Minibinder replacements against an HTH araC/xylS-type domain-containing protein

The target is an HTH araC/xylS-type domain-containing protein from Hyphomicrobiales.

Target sequence: MLSLEEIASGAGISVNSLQRLFHAAHGTTVFHYIRTQRLEQARLALESGDVSIAQAAYVAGYTSAANFSTAFKRRFGFTPKQSRQG

Starting minibinder: DKEKEKETVEFIKIYLNVVIQVEANEALYKRNKFKNPQQRRSFILSIIALISAGIPPLETFKRTHKVSEKISKAVNKLVSFLEKVKKEYKKKL

Here is the predicted structure of the unmutated complex.
């Protein structure tokens, strides 16, 4: 699992600097960016093959399919079920 | 330095994009109950291809941005890690 410390260390900056720079560039925290990118991966998995909604939730880092579906719909404007159906 | 800050953010985005994609596909591989050896082999090959596709953008970024020594070392570490993971999946074939 990615940690803010590992990311900051790899880029040669402090965690505080990482958060400040990322917020200035993207308007979000690094953690929120990671969550958004994981939702993108879950969407790709749903669209590309035989991936259950539970598997997609796991890819996105969610333990609850309900919480995953809520976050997914908030991000994309449609549910995981709708994403699978097109 | 604003330019070096933009460079750092760009590197972090490339880093996260590659790592998150690899993690997602590893998670799917570990949970998959493959029906036959061809299905398993095809999935492994797709992971190898994904990792392989992640390396050139990192090398191009390093080359085209005249990056700091610290960022250059970070790129080299990530490429080395990706090569190691790729070798591990090749062994599963």
């Amino acid at each position: 699992m990615l940690s803010l410390e590992e990311i900051a260390s790899g880029a040669g900056i402090s965690v505080n600097s990482l958060q400040r720079l990322f917020h200035a560039a993207h308007g979000t925290t690094v953690f929120h960016y990671i969550r958004t990118q994981r939702l993108e991966q879950a969407r790709l998995a749903l669209e590309s093959g035989d991936v259950s909604i539970a598997q997609a939730a796991y890819v996105a880092g969610y333990t609850s399919a309900a919480n995953f579906s809520t976050a997914f719909k908030r991000r994309f404007g449609f549910t995981p079920k709708q994403s699978r159906q097109g | 330095d604003k330019e070096k800050e933009k460079e750092t953010v760009e590197f972090i985005k490339i880093y996260l994009n590659v790592v998150i994609q690899v993690e997602a596909n590893e998670a799917l591989y570990k949970r998959n109950k493959f029906k036959n050896p061809q299905q398993r082999r095809s999935f492994i090959l797709s992971i190898i291809a994904l990792i392989s596709a992640g390396i050139p953008p990192l090398e191009t970024f390093k080359r085209t941005h005249k990056v700091s020594e610290k960022i250059s070392k970070a790129v080299n570490k990530l490429v080395s890690f990706l090569e190691k993971v790729k070798k591990e999946y090749k062994k599963k074939l």

All structures here, and all verdicts on whether binding rises, falls or holds, are computed rather than measured.

1. I20V is predicted to diminish binding relative to the starting design, our first parent. In the binder's first helix, Ile20 packs against target Ile34, Gln37 and Arg38. Valine, one carbon shorter, keeps the latter two but no longer reaches Ile34. That lost hydrophobic contact probably outweighs a new one between binder Val9 and target His26.

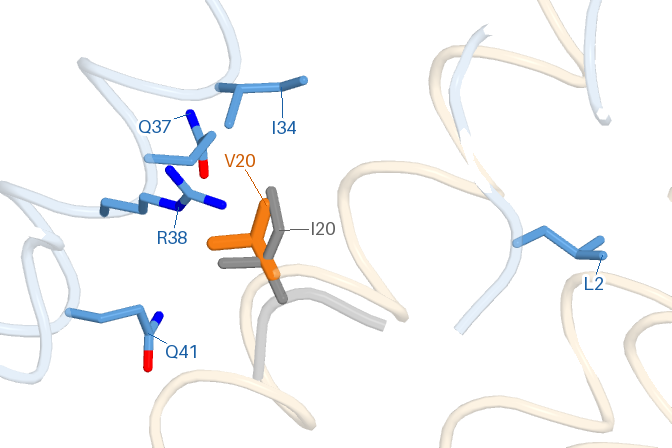
I20V near target Ile34, Gln37 and Arg38, with the old side chain in gray, the new one in orange and target residues in blue. Throughout, dashed lines are the polar contacts of just the one model drawn; a bond that most other predictions lack is treated as absent in the text.

2. With L28Y, predicted affinity decreases sharply. Leu28, further along the same helix, rests on target Val51 and Val59. The tyrosine variant cannot be placed reliably on the target, so we have no new contacts to inspect, but a large, rigid ring may fit poorly against those valines.

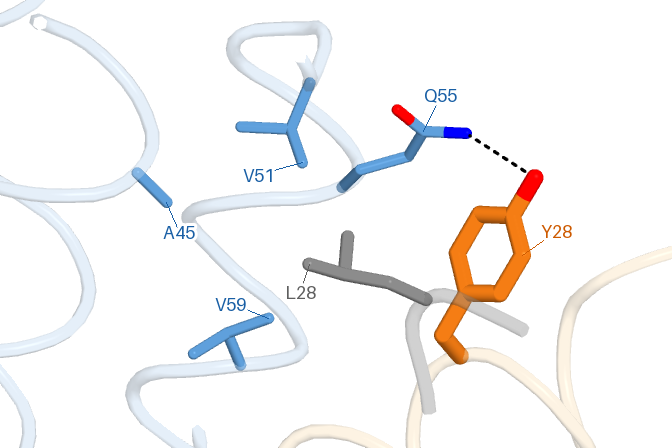
L28Y with target Ala45, Val51, Gln55 and Val59.

3. The L28Q variant is predicted to bind worse than the parent. Glutamine still lies against target Val51 and Val59, but brings a polar amide to a nonpolar surface, a plausible cost. Elsewhere, binder Phe11 picks up target Ala11, while binder Ile12 and Tyr15 lose target Ile7 and Leu2, respectively.

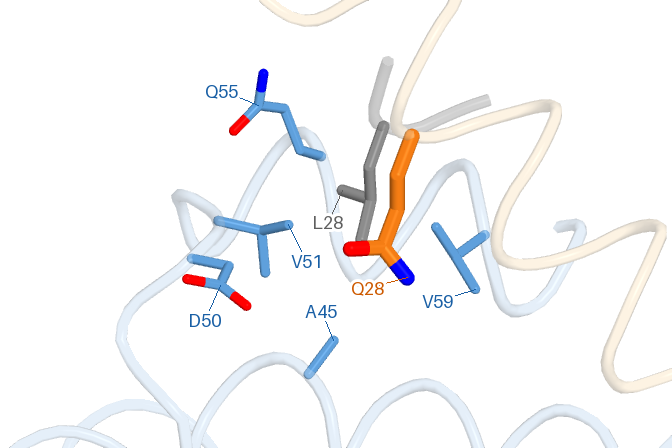
L28Q with target Ala45, Val51 and Val59.

4. L28E/R31S is predicted to diminish binding greatly. In the parent, Leu28 covers the two target valines and Arg31 lies against target Tyr58; the variant gives no trustworthy arrangement. A carboxylate beside the valines could be costly, as could removing the long arginine from the ring, and this trial cannot separate the two.

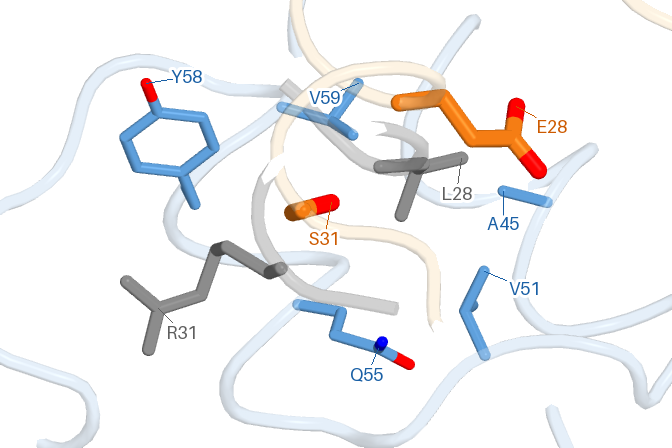
L28E/R31S with target Val51, Tyr58 and Val59.

5. Predicted affinity decreases steeply for Q21T/E23M. The parent's Gln21 packs against target Gln41, and its Glu23 forms a salt bridge with target Arg38. How the variant would dock is uncertain. Methionine cannot supply the charge pair, which makes it a suspect, though the shorter, branched threonine may also be responsible.

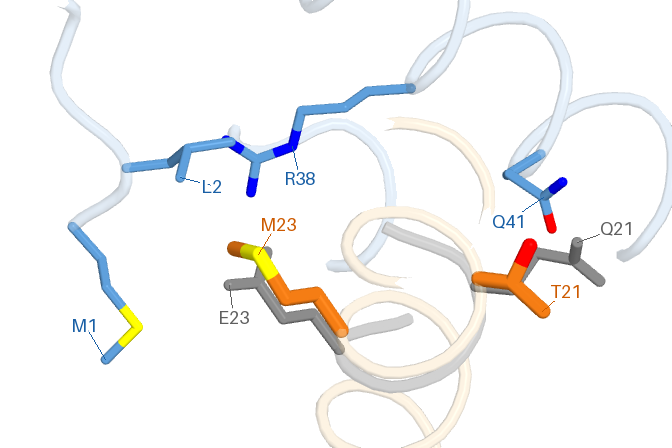
Q21T/E23M with target Arg38 and Gln41.

6. L16I is predicted to boost binding. Leu16, midway along the first helix, packs against target Tyr33 and Ile34; isoleucine keeps both and adds Leu2 and Ile7. Binder Phe11 and Ile20 also gain target Ala11 and Leu2, respectively, and binder Asn17 now hydrogen-bonds to target Tyr33. The side chain is no larger, so branching nearer the backbone seems simply to suit this hydrophobic patch better. This variant becomes the parent.

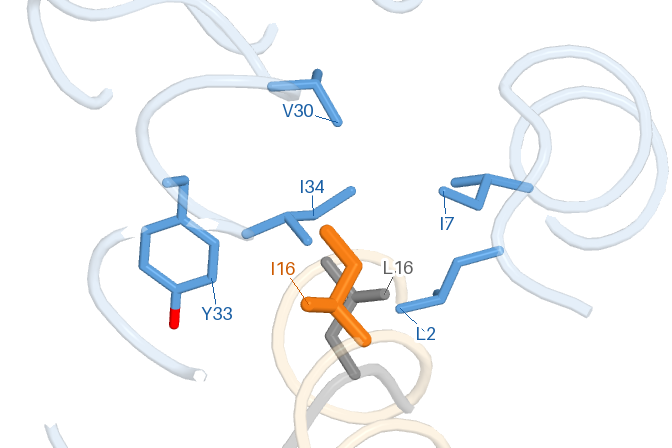
L16I with target Leu2, Ile7, Tyr33 and Ile34.

7. H65T leaves predicted affinity essentially unchanged. Position 65 is in the binder's second helix, where neither histidine nor threonine makes lasting contact with the target, so there is little to gain or lose. The parent keeps His65.

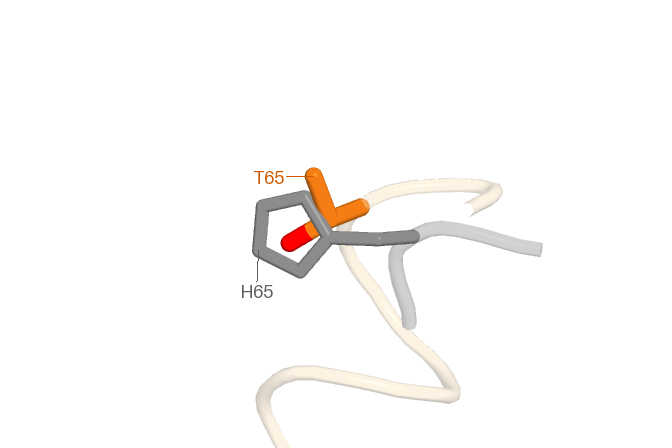
H65T, with no target residue near enough to draw.

8. The N17D variant is predicted to bind about as well as the parent. Aspartate is nearly the same shape as asparagine and preserves the hydrogen bond to target Tyr33, whose hydroxyl can donate to either. Binder Ile20 loses a contact with target Gln41 at no evident cost. Asn17 stays.

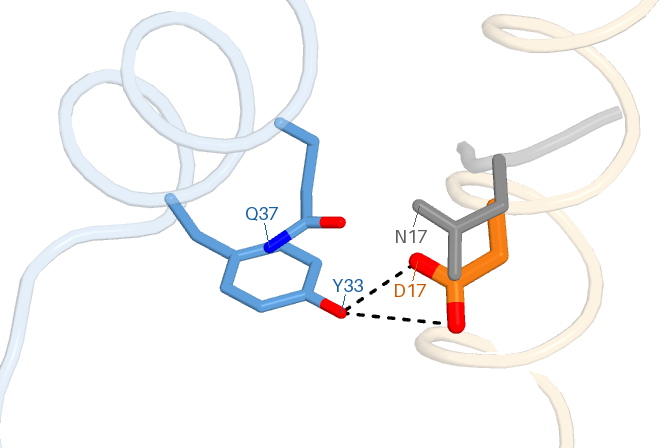
N17D with target Tyr33 and Gln37.

9. For V9A/A74K, predicted affinity increases. Val9 packs against target Leu21 and Ala25, whereas Ala9 instead makes a backbone hydrogen bond with target His26. In the third helix, Ala74 only grazes target Gly10, while the longer lysine lies across Gly10 and Ala11. Binder Glu5 gains a salt bridge to target Arg20, and binder Asn17 and Gln21 gain packing on target Tyr33 and Gln41. In exchange, binder Tyr15 leaves target Leu2, and binder Ile20 leaves target Ile34 and Gln41. The first helix may be settling differently, but neither replacement can be credited alone. Both pass into the new parent.

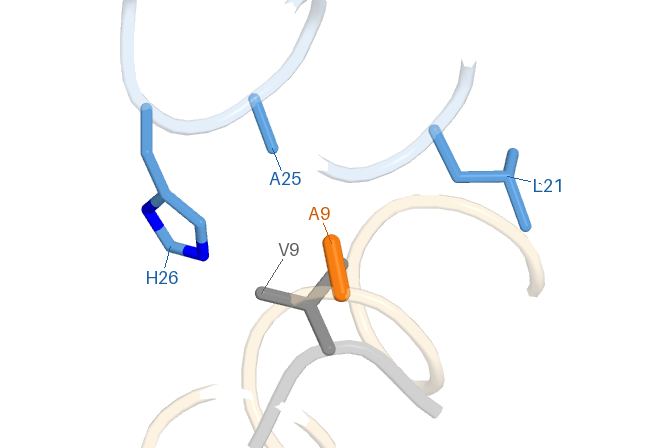
V9A with target Leu21, Ala25 and His26.

10. E10D is predicted to preserve binding at about the same level. Binder Glu10 only brushes target His26, and aspartate does likewise. Shortening an acid at the rim of the interface apparently matters little, and the parent is retained.

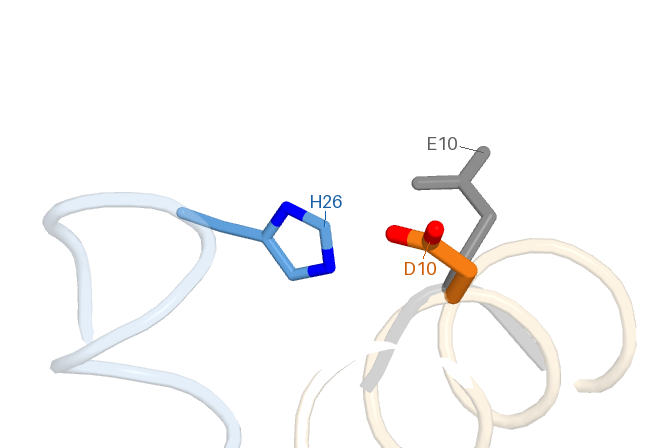
E10D with target His26.

11. H65T, now made in the parent carrying Ala9 and Lys74, again leaves predicted affinity about level. Both side chains still lack any persistent contact with the target, and the replacement is not kept.

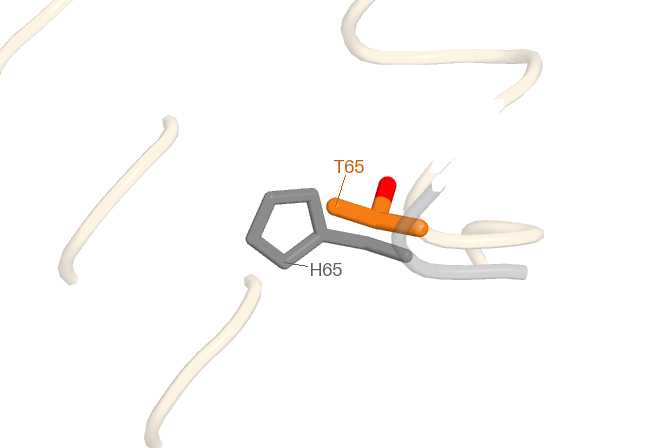
H65T, with no target residue within drawing range.

12. With E10W/Q21M, predicted affinity holds roughly steady. Despite its size, tryptophan makes only the glancing contact with target His26 that glutamate did. Methionine packs against target Gln41 just as glutamine does, suggesting that this contact does not need an amide. Neither replacement is carried forward.

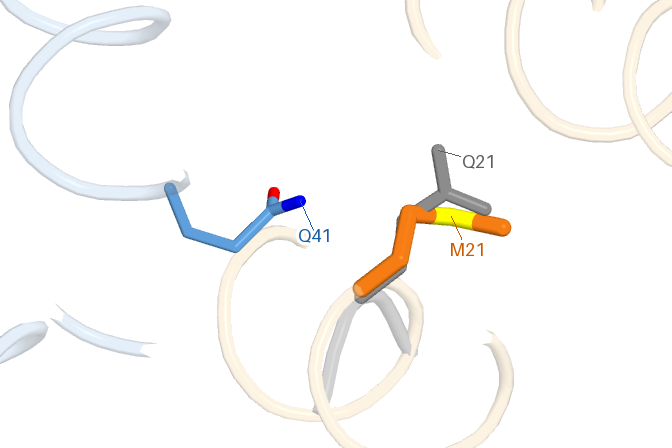
Q21M with target Gln41.

13. I12M is predicted to diminish binding. Binder Ile12 sits against target Ala11, Leu18 and Phe22, and methionine extends this to Ile13 and Leu21. Binder Ile16 also gains target Phe22, but binder Thr8 loses target Leu21. Touching more is evidently not enough: the flexible methionine may cost more to immobilize, or may crowd Thr8 off its site. The parent keeps Ile12.

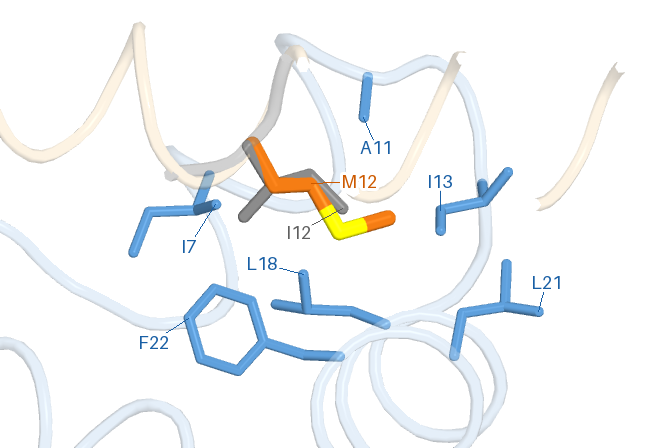
I12M with target Ala11, Ile13, Leu18, Leu21 and Phe22.

14. The T8S variant is predicted to bind worse. Binder Thr8 packs against target Ile13 and Leu21; serine, lacking the methyl group, loses Ile13 and only skims Leu21. Binder Ile16 also loses target Leu2. Binder Tyr15 gains target Gly10 and binder Lys74 hydrogen-bonds to the backbone of target Ala11, but these apparently do not repay the lost nonpolar packing. Thr8 stays.

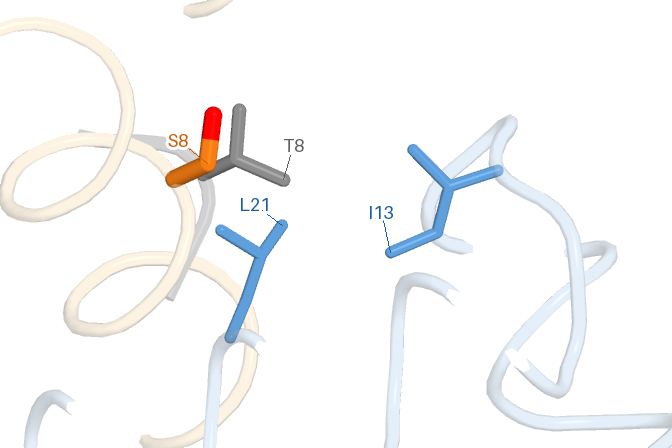
T8S with target Ile13 and Leu21.

15. Predicted affinity decreases substantially with T8I/K13H. Isoleucine at binder position 8 keeps target Ile13 but loses Leu21. Histidine retains Lys13's packing against target His26 and Tyr33 and adds a hydrogen bond to Tyr33. As with T8S, binder Ile16 loses target Leu2, which hints that position 8 helps seat the helix. These contacts do not explain so large a drop, however, and either replacement could be responsible. The parent stands.

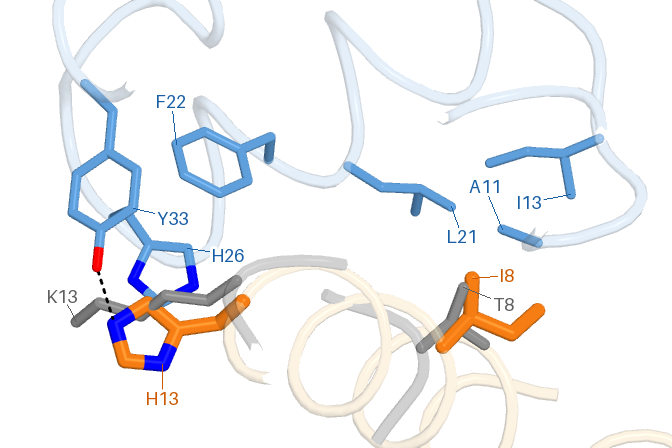
T8I/K13H with target Ile13, Leu21, His26 and Tyr33.

16. L28S/K74Y is predicted to bind about as well as the parent. Serine gives up Leu28's packing against target Ala45, Val51 and Val59, just skirting Val59, while tyrosine covers target Gly10 and Ala11 as lysine did. Binder Tyr15 gains target Leu2 and a hydrogen bond to the Met1 backbone, and binder Ile12 trades target Ala11 for Ile7. Binder Gln21 loses target Gln41, and binder Glu23 loses its hydrogen bond to the target Leu2 backbone. Tyrosine may compensate for serine, or a small residue at 28 may be tolerated where larger polar ones are not. The pair is not adopted.

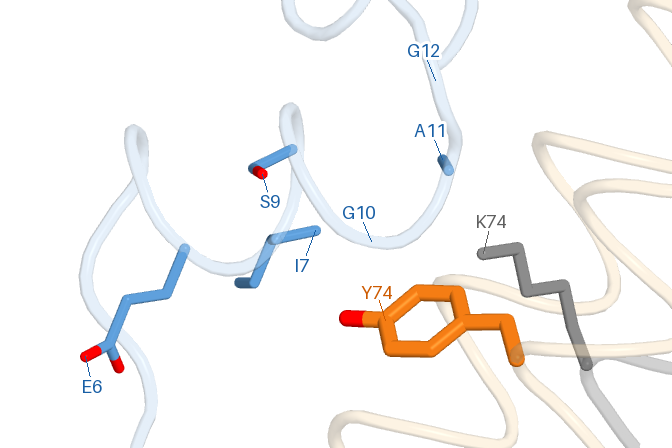
K74Y with target Gly10 and Ala11.

The best design is the one from trial 9, carrying V9A/L16I/A74K, and it is predicted to bind far better than the starting minibinder, with a confidently modelled interface.

Final sequence: DKEKEKETAEFIKIYINVVIQVEANEALYKRNKFKNPQQRRSFILSIIALISAGIPPLETFKRTHKVSEKISKKVNKLVSFLEKVKKEYKKKL

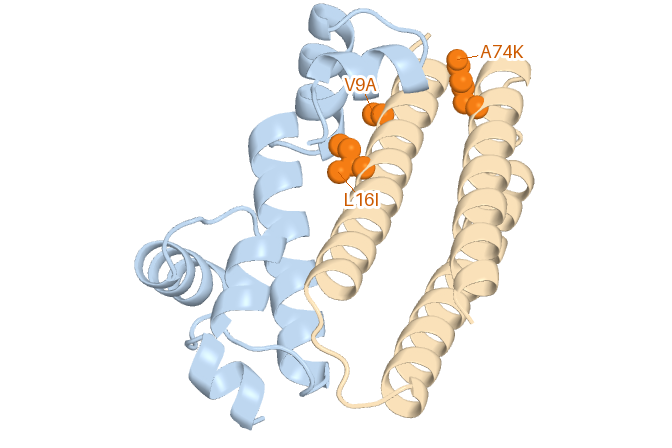
The final complex, with the target in pale blue, the binder in pale orange and side chains that differ from the start as orange spheres.

For this target, the predictions favor a long binder helix with closely fitted, branched side chains. Isoleucine is preferred over methionine at binder position 12, against target Ala11, Leu18 and Phe22; over leucine at 16, against target Leu2, Ile7, Tyr33 and Ile34; and over valine at 20, against target Leu2, Gln37 and Arg38. Threonine suits position 8, on target Ile13 and Leu21, better than serine. Leucine suits position 28, on target Ala45, Val51 and Val59, where tyrosine and glutamine are best avoided, although serine is tolerated alongside Tyr74.

Binder Ala9 and Lys74 are favored as a pair, and position 17 can offer target Tyr33 either an amide or a carboxylate. It is prudent to keep binder Lys13 on target His26 and Tyr33, Glu23 paired with target Arg38, and Arg31 on target Tyr58, although each is changed only together with another residue. Binder positions 10 and 65 appear permissive, and 21 accepts methionine. Throughout, predicted affinity seems to depend more on how well a side chain fits than on how many residues it touches.